# Side-chain replacements in a minibinder against a Penicillium angulare protein

The target is the AA1-like domain-containing protein from Penicillium angulare.

Target sequence: MKAIYILSALVGTVLSSPAPLPWERPYVTMSFSNDLSGTPAPITVNVPANNISHDITEGGPNKYVSSVQLTDQSHASPNFECRVKVSGPFEYESTLTPSRTFISFGKQVLLNSVSVRCDNH

Starting binder: MEHLSDANLALAVRNARKVIEKLVDKGGDASDEGLEENLEILRVAIRRDGKPEYKRLYRRLRAYIRRRRAQ

The two are predicted to dock like this:
């Protein structure tokens, strides 16, 4: 089973939203947006909470974003942690948690330079 | 934060509300950076739309931060 396949199925499940069943893998849902653009077209990504770095490729090679925020944390433990890393000439790293739900990168970055590693703790 | 779309601001406010409820109702903890970001989100929301709820949330969070810093 490929990670892409699992991610697609979980997005559908979020729309109907009772508590996850015991066999469902934990994940964290977040939205990347370009708040510094006149046309902020957000993209929502489900990130498996399996402590493996996930490259954010869902927006393609030319998507610019300036921020990320949590959209759904109901499918992860109350102590989850997501490390968000921007790679390239301007490196950035910060953390999304149940108490810190918004990160600004301070500038526009290519979304495909962003990786996220979520740990369910 | 002044540049957030109305939809992204609404989502940020929804998340801030949940954080405040957890901190106040359940005695949870948060980083200083997260607390300050949530204050700024609420400040922006109040500037765009001065709903009484946003002002109440802002006051609750500010009071929590002041109490924590006094400890």
């Amino acid at each position: 089973m490929k990670a892409i396949y699992i991610l697609s199925a979980l997005v559908g499940t979020v729309l109907s939203s009772p508590a996850p069943l015991p066999w469902e893998r934990p994940y964290v849902t977040m939205s990347f947006s370009n708040d510094l653009s006149g046309t902020p077209a957000p993209i929502t990504v489900n990130v498996p909470a399996n402590n493996i770095s996930h490259d954010i490729t869902e927006g393609g090679p030319n998507k610019y974003v300036s921020s990320v925020q949590l959209t759904d944390q109901s499918h992860a433990s109350p102590n989850f942690e997501c490390r968000v890393k921007v790679s390239g000439p301007f490196e950035y790293e910060s953390t999304l948690t149940p108490s810190r739900t918004f990160i600004s990168f301070g500038k526009q970055v290519l979304l495909n330079s962003v990786s996220v590693r979520c740990d369910n703790h | 934060m002044e540049h957030l779309s109305d939809a992204n601001l609404a989502l940020a406010v929804r998340n801030a509300r949940k954080v405040i409820e957890k901190l106040v109702d359940k005695g949870g903890d948060a980083s200083d950076e997260g607390l300050e970001e949530n204050l700024e989100i609420l400040r922006v929301a109040i500037r765009r739309d001065g709903k009484p709820e946003y002002k109440r949330l802002y006051r609750r969070l500010r009071a929590y931060i002041r109490r924590r810093r006094a400890q």

All structures and binding outcomes here are computed predictions, and none has been measured.

## G34Q

Is the G34Q design a stronger binder than the starting one? No, it is predicted to be far weaker. G34, in the binder's second helix, only grazes target R100, and with glutamine the complex cannot be modelled reliably. Glycine has no side chain, so this spot may lack room for one.

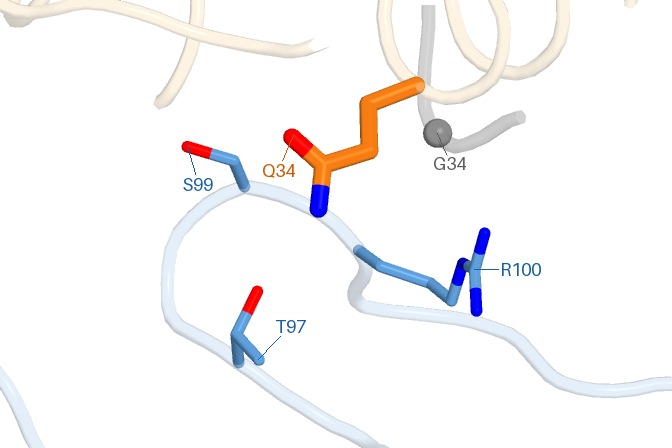
G34Q near target T97, S99 and R100, with the old side chain gray, the new one orange and target residues blue. In every panel, a dashed line is a polar contact in that particular model; a bond that most other predictions lack is treated as absent in the text.

## K22S

Does K22S improve the fit to the target? No, predicted binding is essentially unchanged, so the starting design remains the running best. K22, in the first helix, only brushes target P78 and P98, and serine makes no lasting contact. The lysine apparently contributes little.

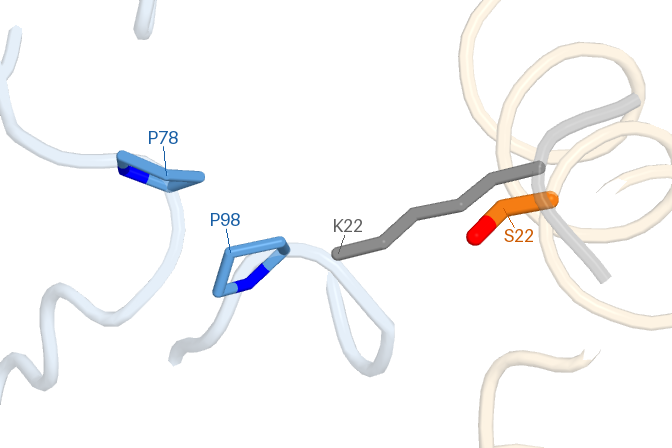
K22S with target P78 and P98.

## E37D

Does the binder hold the target better with E37D? Yes, it is predicted to, and this design becomes the running best. Both acids form a salt bridge from the second helix to target R100, so the contacts alone do not explain the gain. Aspartate, one carbon shorter, may give up less flexibility in pairing.

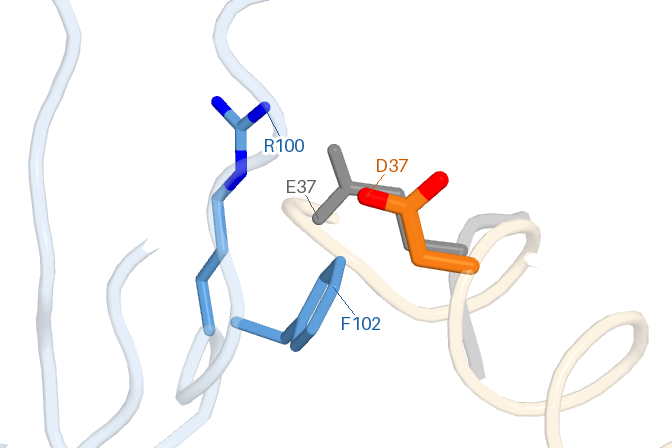
E37D with target R100 and F102.

## N15H

Is the N15H design a stronger binder than the running best? No, the prediction is much weaker. From the first helix, N15 hydrogen-bonds to the backbone of target L70 and rests against target T101. Histidine leaves the binder without a dependable placement, perhaps because its ring cannot match the small amide's geometry.

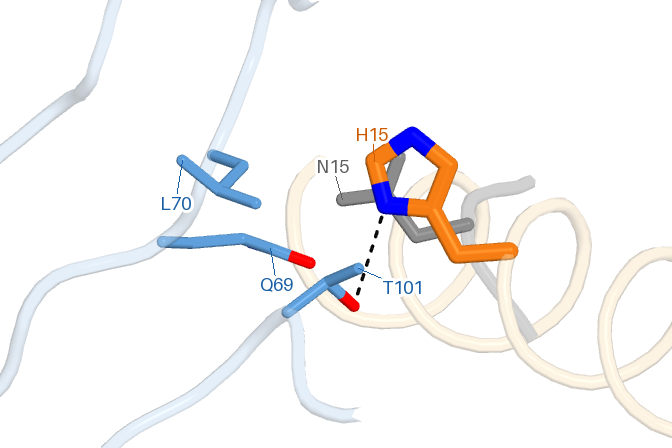
N15H with target Q69, L70 and T101.

## N38Y

Does N38Y make the surfaces more complementary? No, computed binding worsens sharply. N38, in the second helix, sits just within reach of target S99 and T101, and tyrosine yields no trustworthy complex. Light contact need not mean spare room, and the ring probably crowds this target loop.

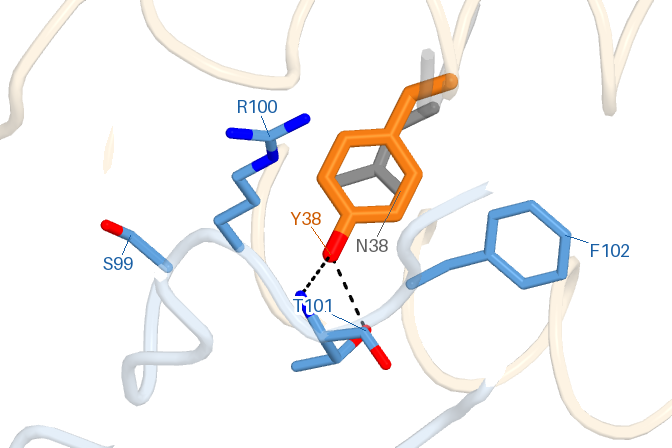
N38Y with target S99, R100, T101 and F102.

## L11R

Does the binder do better with L11R? No, it is expected to bind worse. L11, in the first helix, lies against target Q69 and T71. Arginine keeps those contacts and hydrogen-bonds to the T71 backbone, but binder R14 loses its own bond there. The new bond seems merely to displace an old one, at the cost of leucine's compact, nonpolar shape.

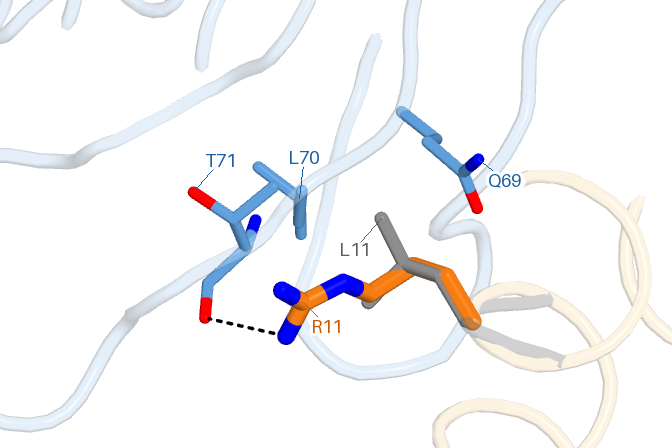
L11R with target Q69, L70 and T71.

## V19Y and I41L

Is the design with V19Y and I41L stronger than the running best? No, it is modelled as far weaker. In the first helix, tyrosine touches target S99 as valine did, while in the second, leucine loses isoleucine's contact with target F102.

The whole binder shifts. Its E33 gains a salt bridge to target R100 and its N38 a hydrogen bond to the target S99 backbone, but its L4 leaves target D35 and its R14 lets go of target T71. Either replacement could be responsible.

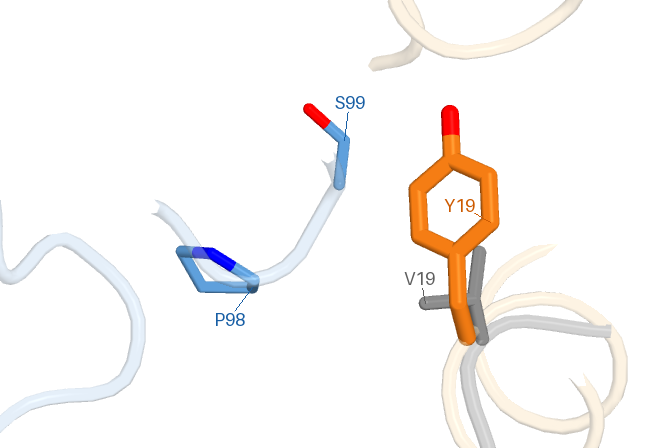
V19Y with target P98 and S99, the old binder laid onto the new pose.

## L11F and V19I

Do L11F and V19I improve complementarity? No, predicted binding falls steeply. Isoleucine preserves the contact with target S99, but phenylalanine keeps only target T71, losing Q69. Binder R14 again loses its backbone bond, as with L11R. That hints that larger residues at position 11 disturb R14, although V19I may share the blame.

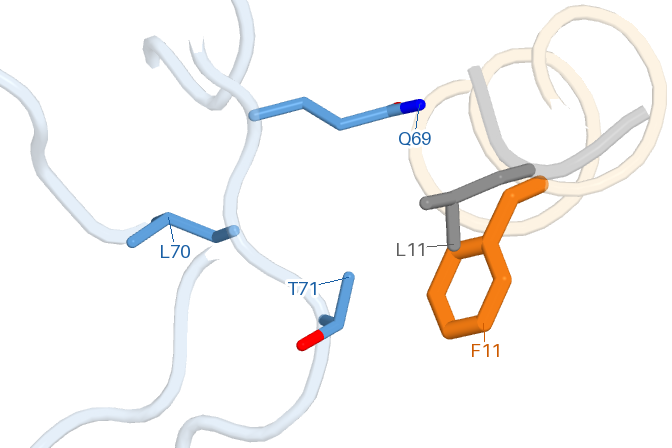
L11F with target Q69, L70 and T71.

## N15G and I41A

Does the binder bind better with N15G and I41A? No, the prediction is far worse, with no reliable arrangement of the two proteins. Glycine removes the amide that bonds to the target L70 backbone, and alanine removes most of the side chain that meets target F102. Glycine can also loosen a helix, but these effects cannot be separated.

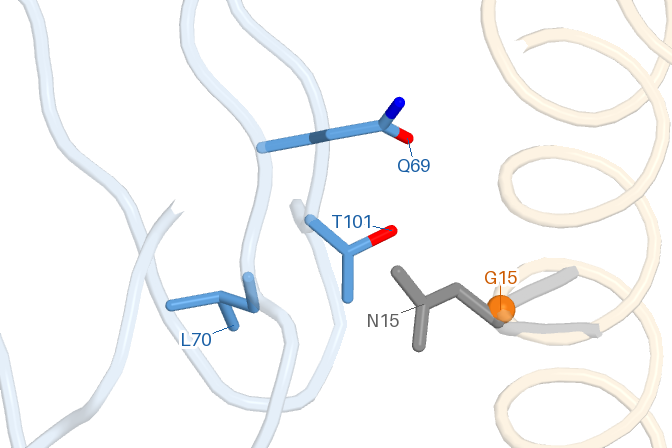
N15G with target Q69, L70 and T101, the variant laid onto the earlier design's pose.

## A12K

Is the A12K design stronger than the running best? No, it is computed to be much weaker. A12, in the first helix, hydrogen-bonds through its backbone to target Q69, and with lysine the binder's position becomes uncertain. Lysine has the same backbone, so its long, charged side chain probably prevents that close approach.

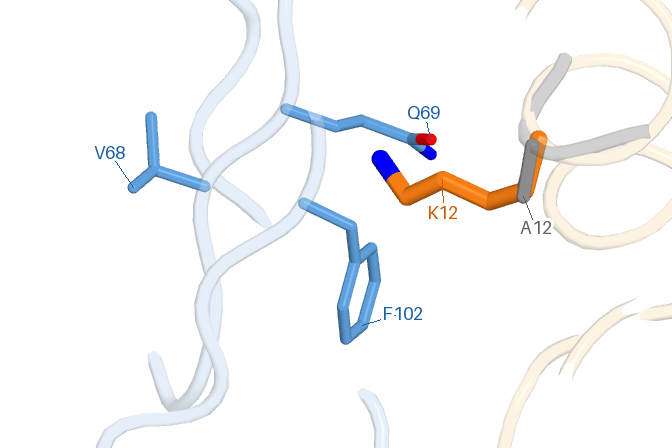
A12K with target V68, Q69 and F102, the variant laid onto the earlier design's pose.

## S31G and I41G

Do S31G and I41G give a better fit? No, modelled binding is far poorer, and no convincing complex emerges. S31, in the loop between the first two helices, only skims target S99, while I41 meets target F102. Lost nonpolar contact and added flexibility are both plausible causes.

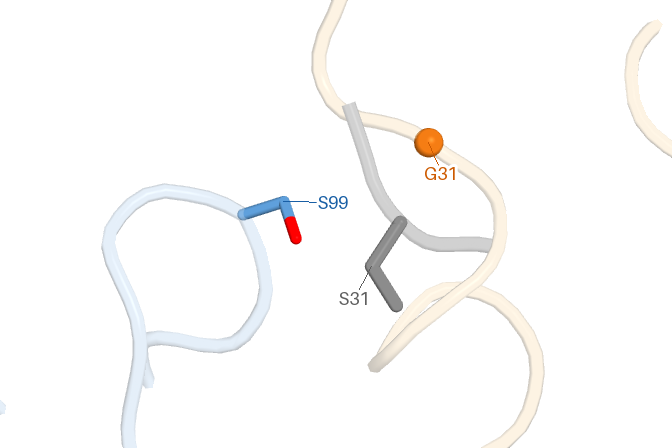
S31G with target S99.

## M1L

Does the binder hold on better with M1L? No, predicted binding is worse. Both side chains lie against target F102 from the binder's N-terminal loop, so the contacts leave the difference unexplained. Unbranched methionine may adapt more easily to the aromatic ring.

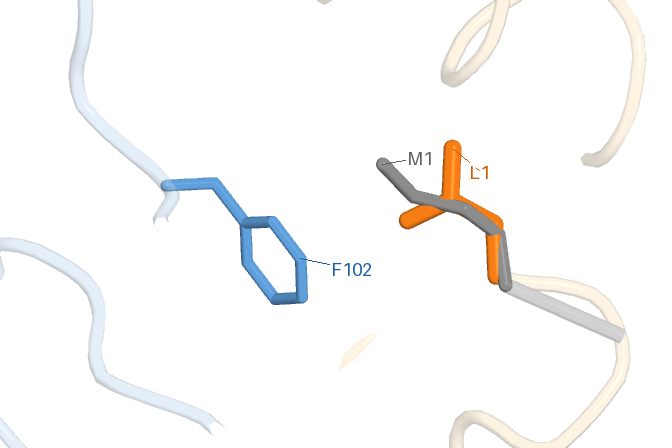
M1L with target F102.

## V19T and K22M

Is the design with V19T and K22M stronger than the running best? Yes, it is predicted to be stronger, and both replacements are carried forward. Threonine, similar to valine in shape, stays against target S99 and adds a hydrogen bond to the backbone of target P98. Methionine settles against P98 and S99, offering uncharged surface where lysine made only glancing contact. Binder N38 also gains a bond to the S99 backbone. This design alone cannot divide the credit.

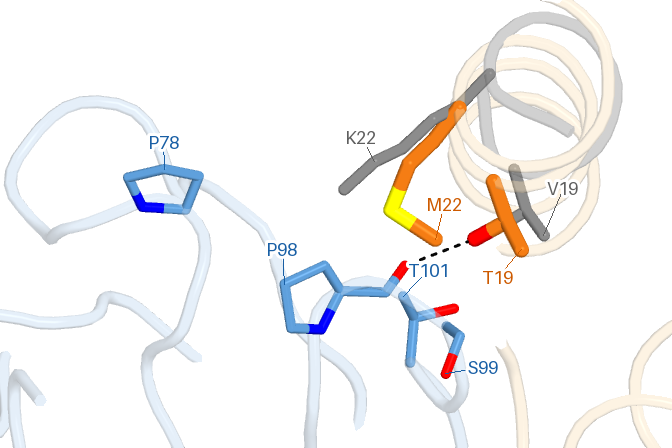
V19T and K22M with target P78, P98, S99 and T101.

## R14Q and D37E

Do R14Q and D37E improve the interface? No, computed binding worsens. Glutamine, shorter than arginine, loses the first helix's hydrogen bond to the backbone of target T71, while glutamate keeps the salt bridge to target R100. Since the earlier comparison favored aspartate at position 37, the lost bond cannot take all the blame with any certainty.

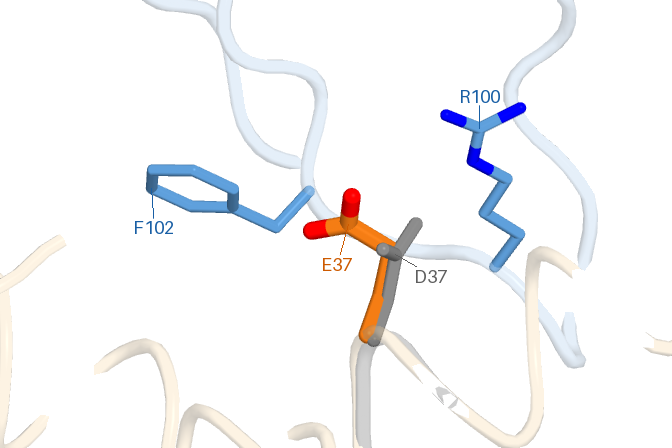
D37E with target R100 and F102.

## L35D

Does the binder bind better with L35D? Yes, it is expected to, and this design becomes the running best. Neither residue at this second-helix position keeps contact with the target, yet nearby contacts change. Binder D29 gains a backbone hydrogen bond to target S99, binder S31 moves against S99, and binder E33 meets target R100, while binder N38 loses its bond to S99. The effect looks indirect, perhaps a reshaping of the binder's loop and the start of the helix.

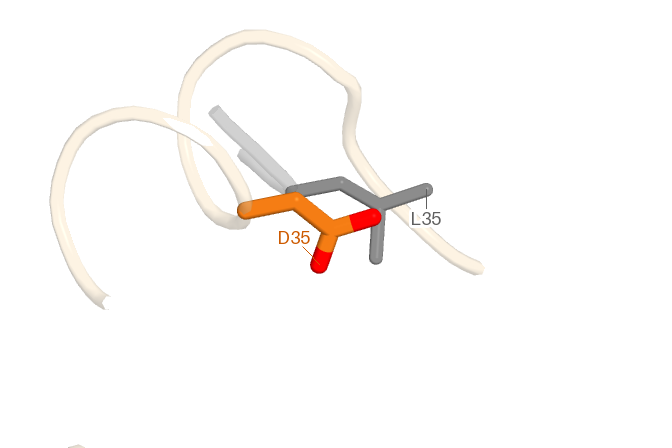
L35D, with no target residue close enough to be drawn.

## M22K

Is the M22K design stronger than the running best? No, it is predicted to be weaker, so methionine stays. Restoring lysine trades close contact with target P98 and S99 for a faint touch on P98. This isolates a benefit of methionine in the present design, and it fits the neutral K22S result, since neither lysine nor serine covers that surface well.

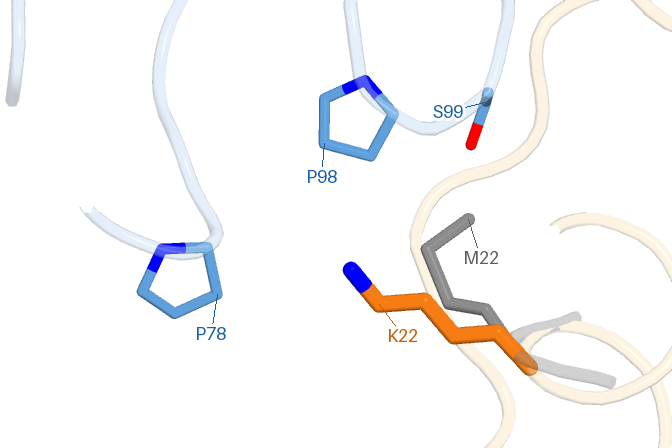
M22K with target P78, P98 and S99.

## What the target wants from a binder

The best design overall carries V19T, K22M, L35D and E37D. It is predicted to bind far better than the starting design, and its interface is modelled with confidence.

Final binder: MEHLSDANLALAVRNARKTIEMLVDKGGDASDEGDEDNLEILRVAIRRDGKPEYKRLYRRLRAYIRRRRAQ

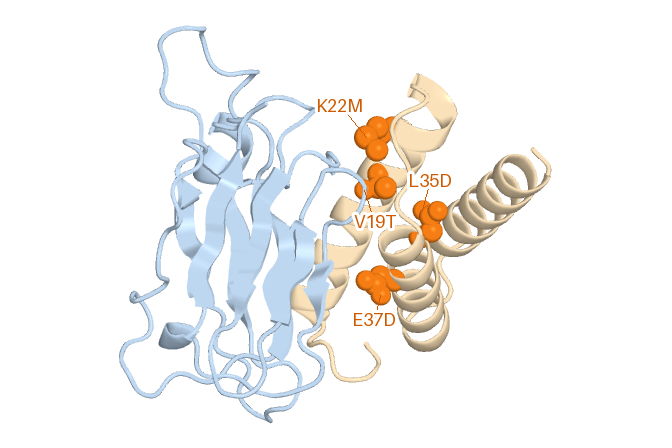
The whole final complex, with the target pale blue, the binder pale orange and side chains that differ from the start as orange spheres.

Along the target's strands, the predictions favor a closely fitted first helix: leucine at binder position 11, small alanine at 12 and asparagine at 15 for the target L70 backbone. Binder R14, bonded to target T71, is probably worth keeping. Binder N8 hydrogen-bonds to target S33, D35 and Q69, though it is never varied.

At target F102, they favor methionine over leucine at binder position 1, with binder L4 alongside. Every design replacing binder I41 fares much worse, but always with a second replacement.

Around the target loop from P98 to R100, they favor methionine at binder position 22, accompanied by threonine at 19, whose hydrogen bond is never tested alone. They also prefer aspartate at binder positions 35 and 37, although the first seems to act indirectly and the second's salt bridge is not among the final model's contacts.

Above all, the predictions argue against added bulk at binder positions 11, 12, 15, 34 and 38, even where the original residue hardly reaches the target.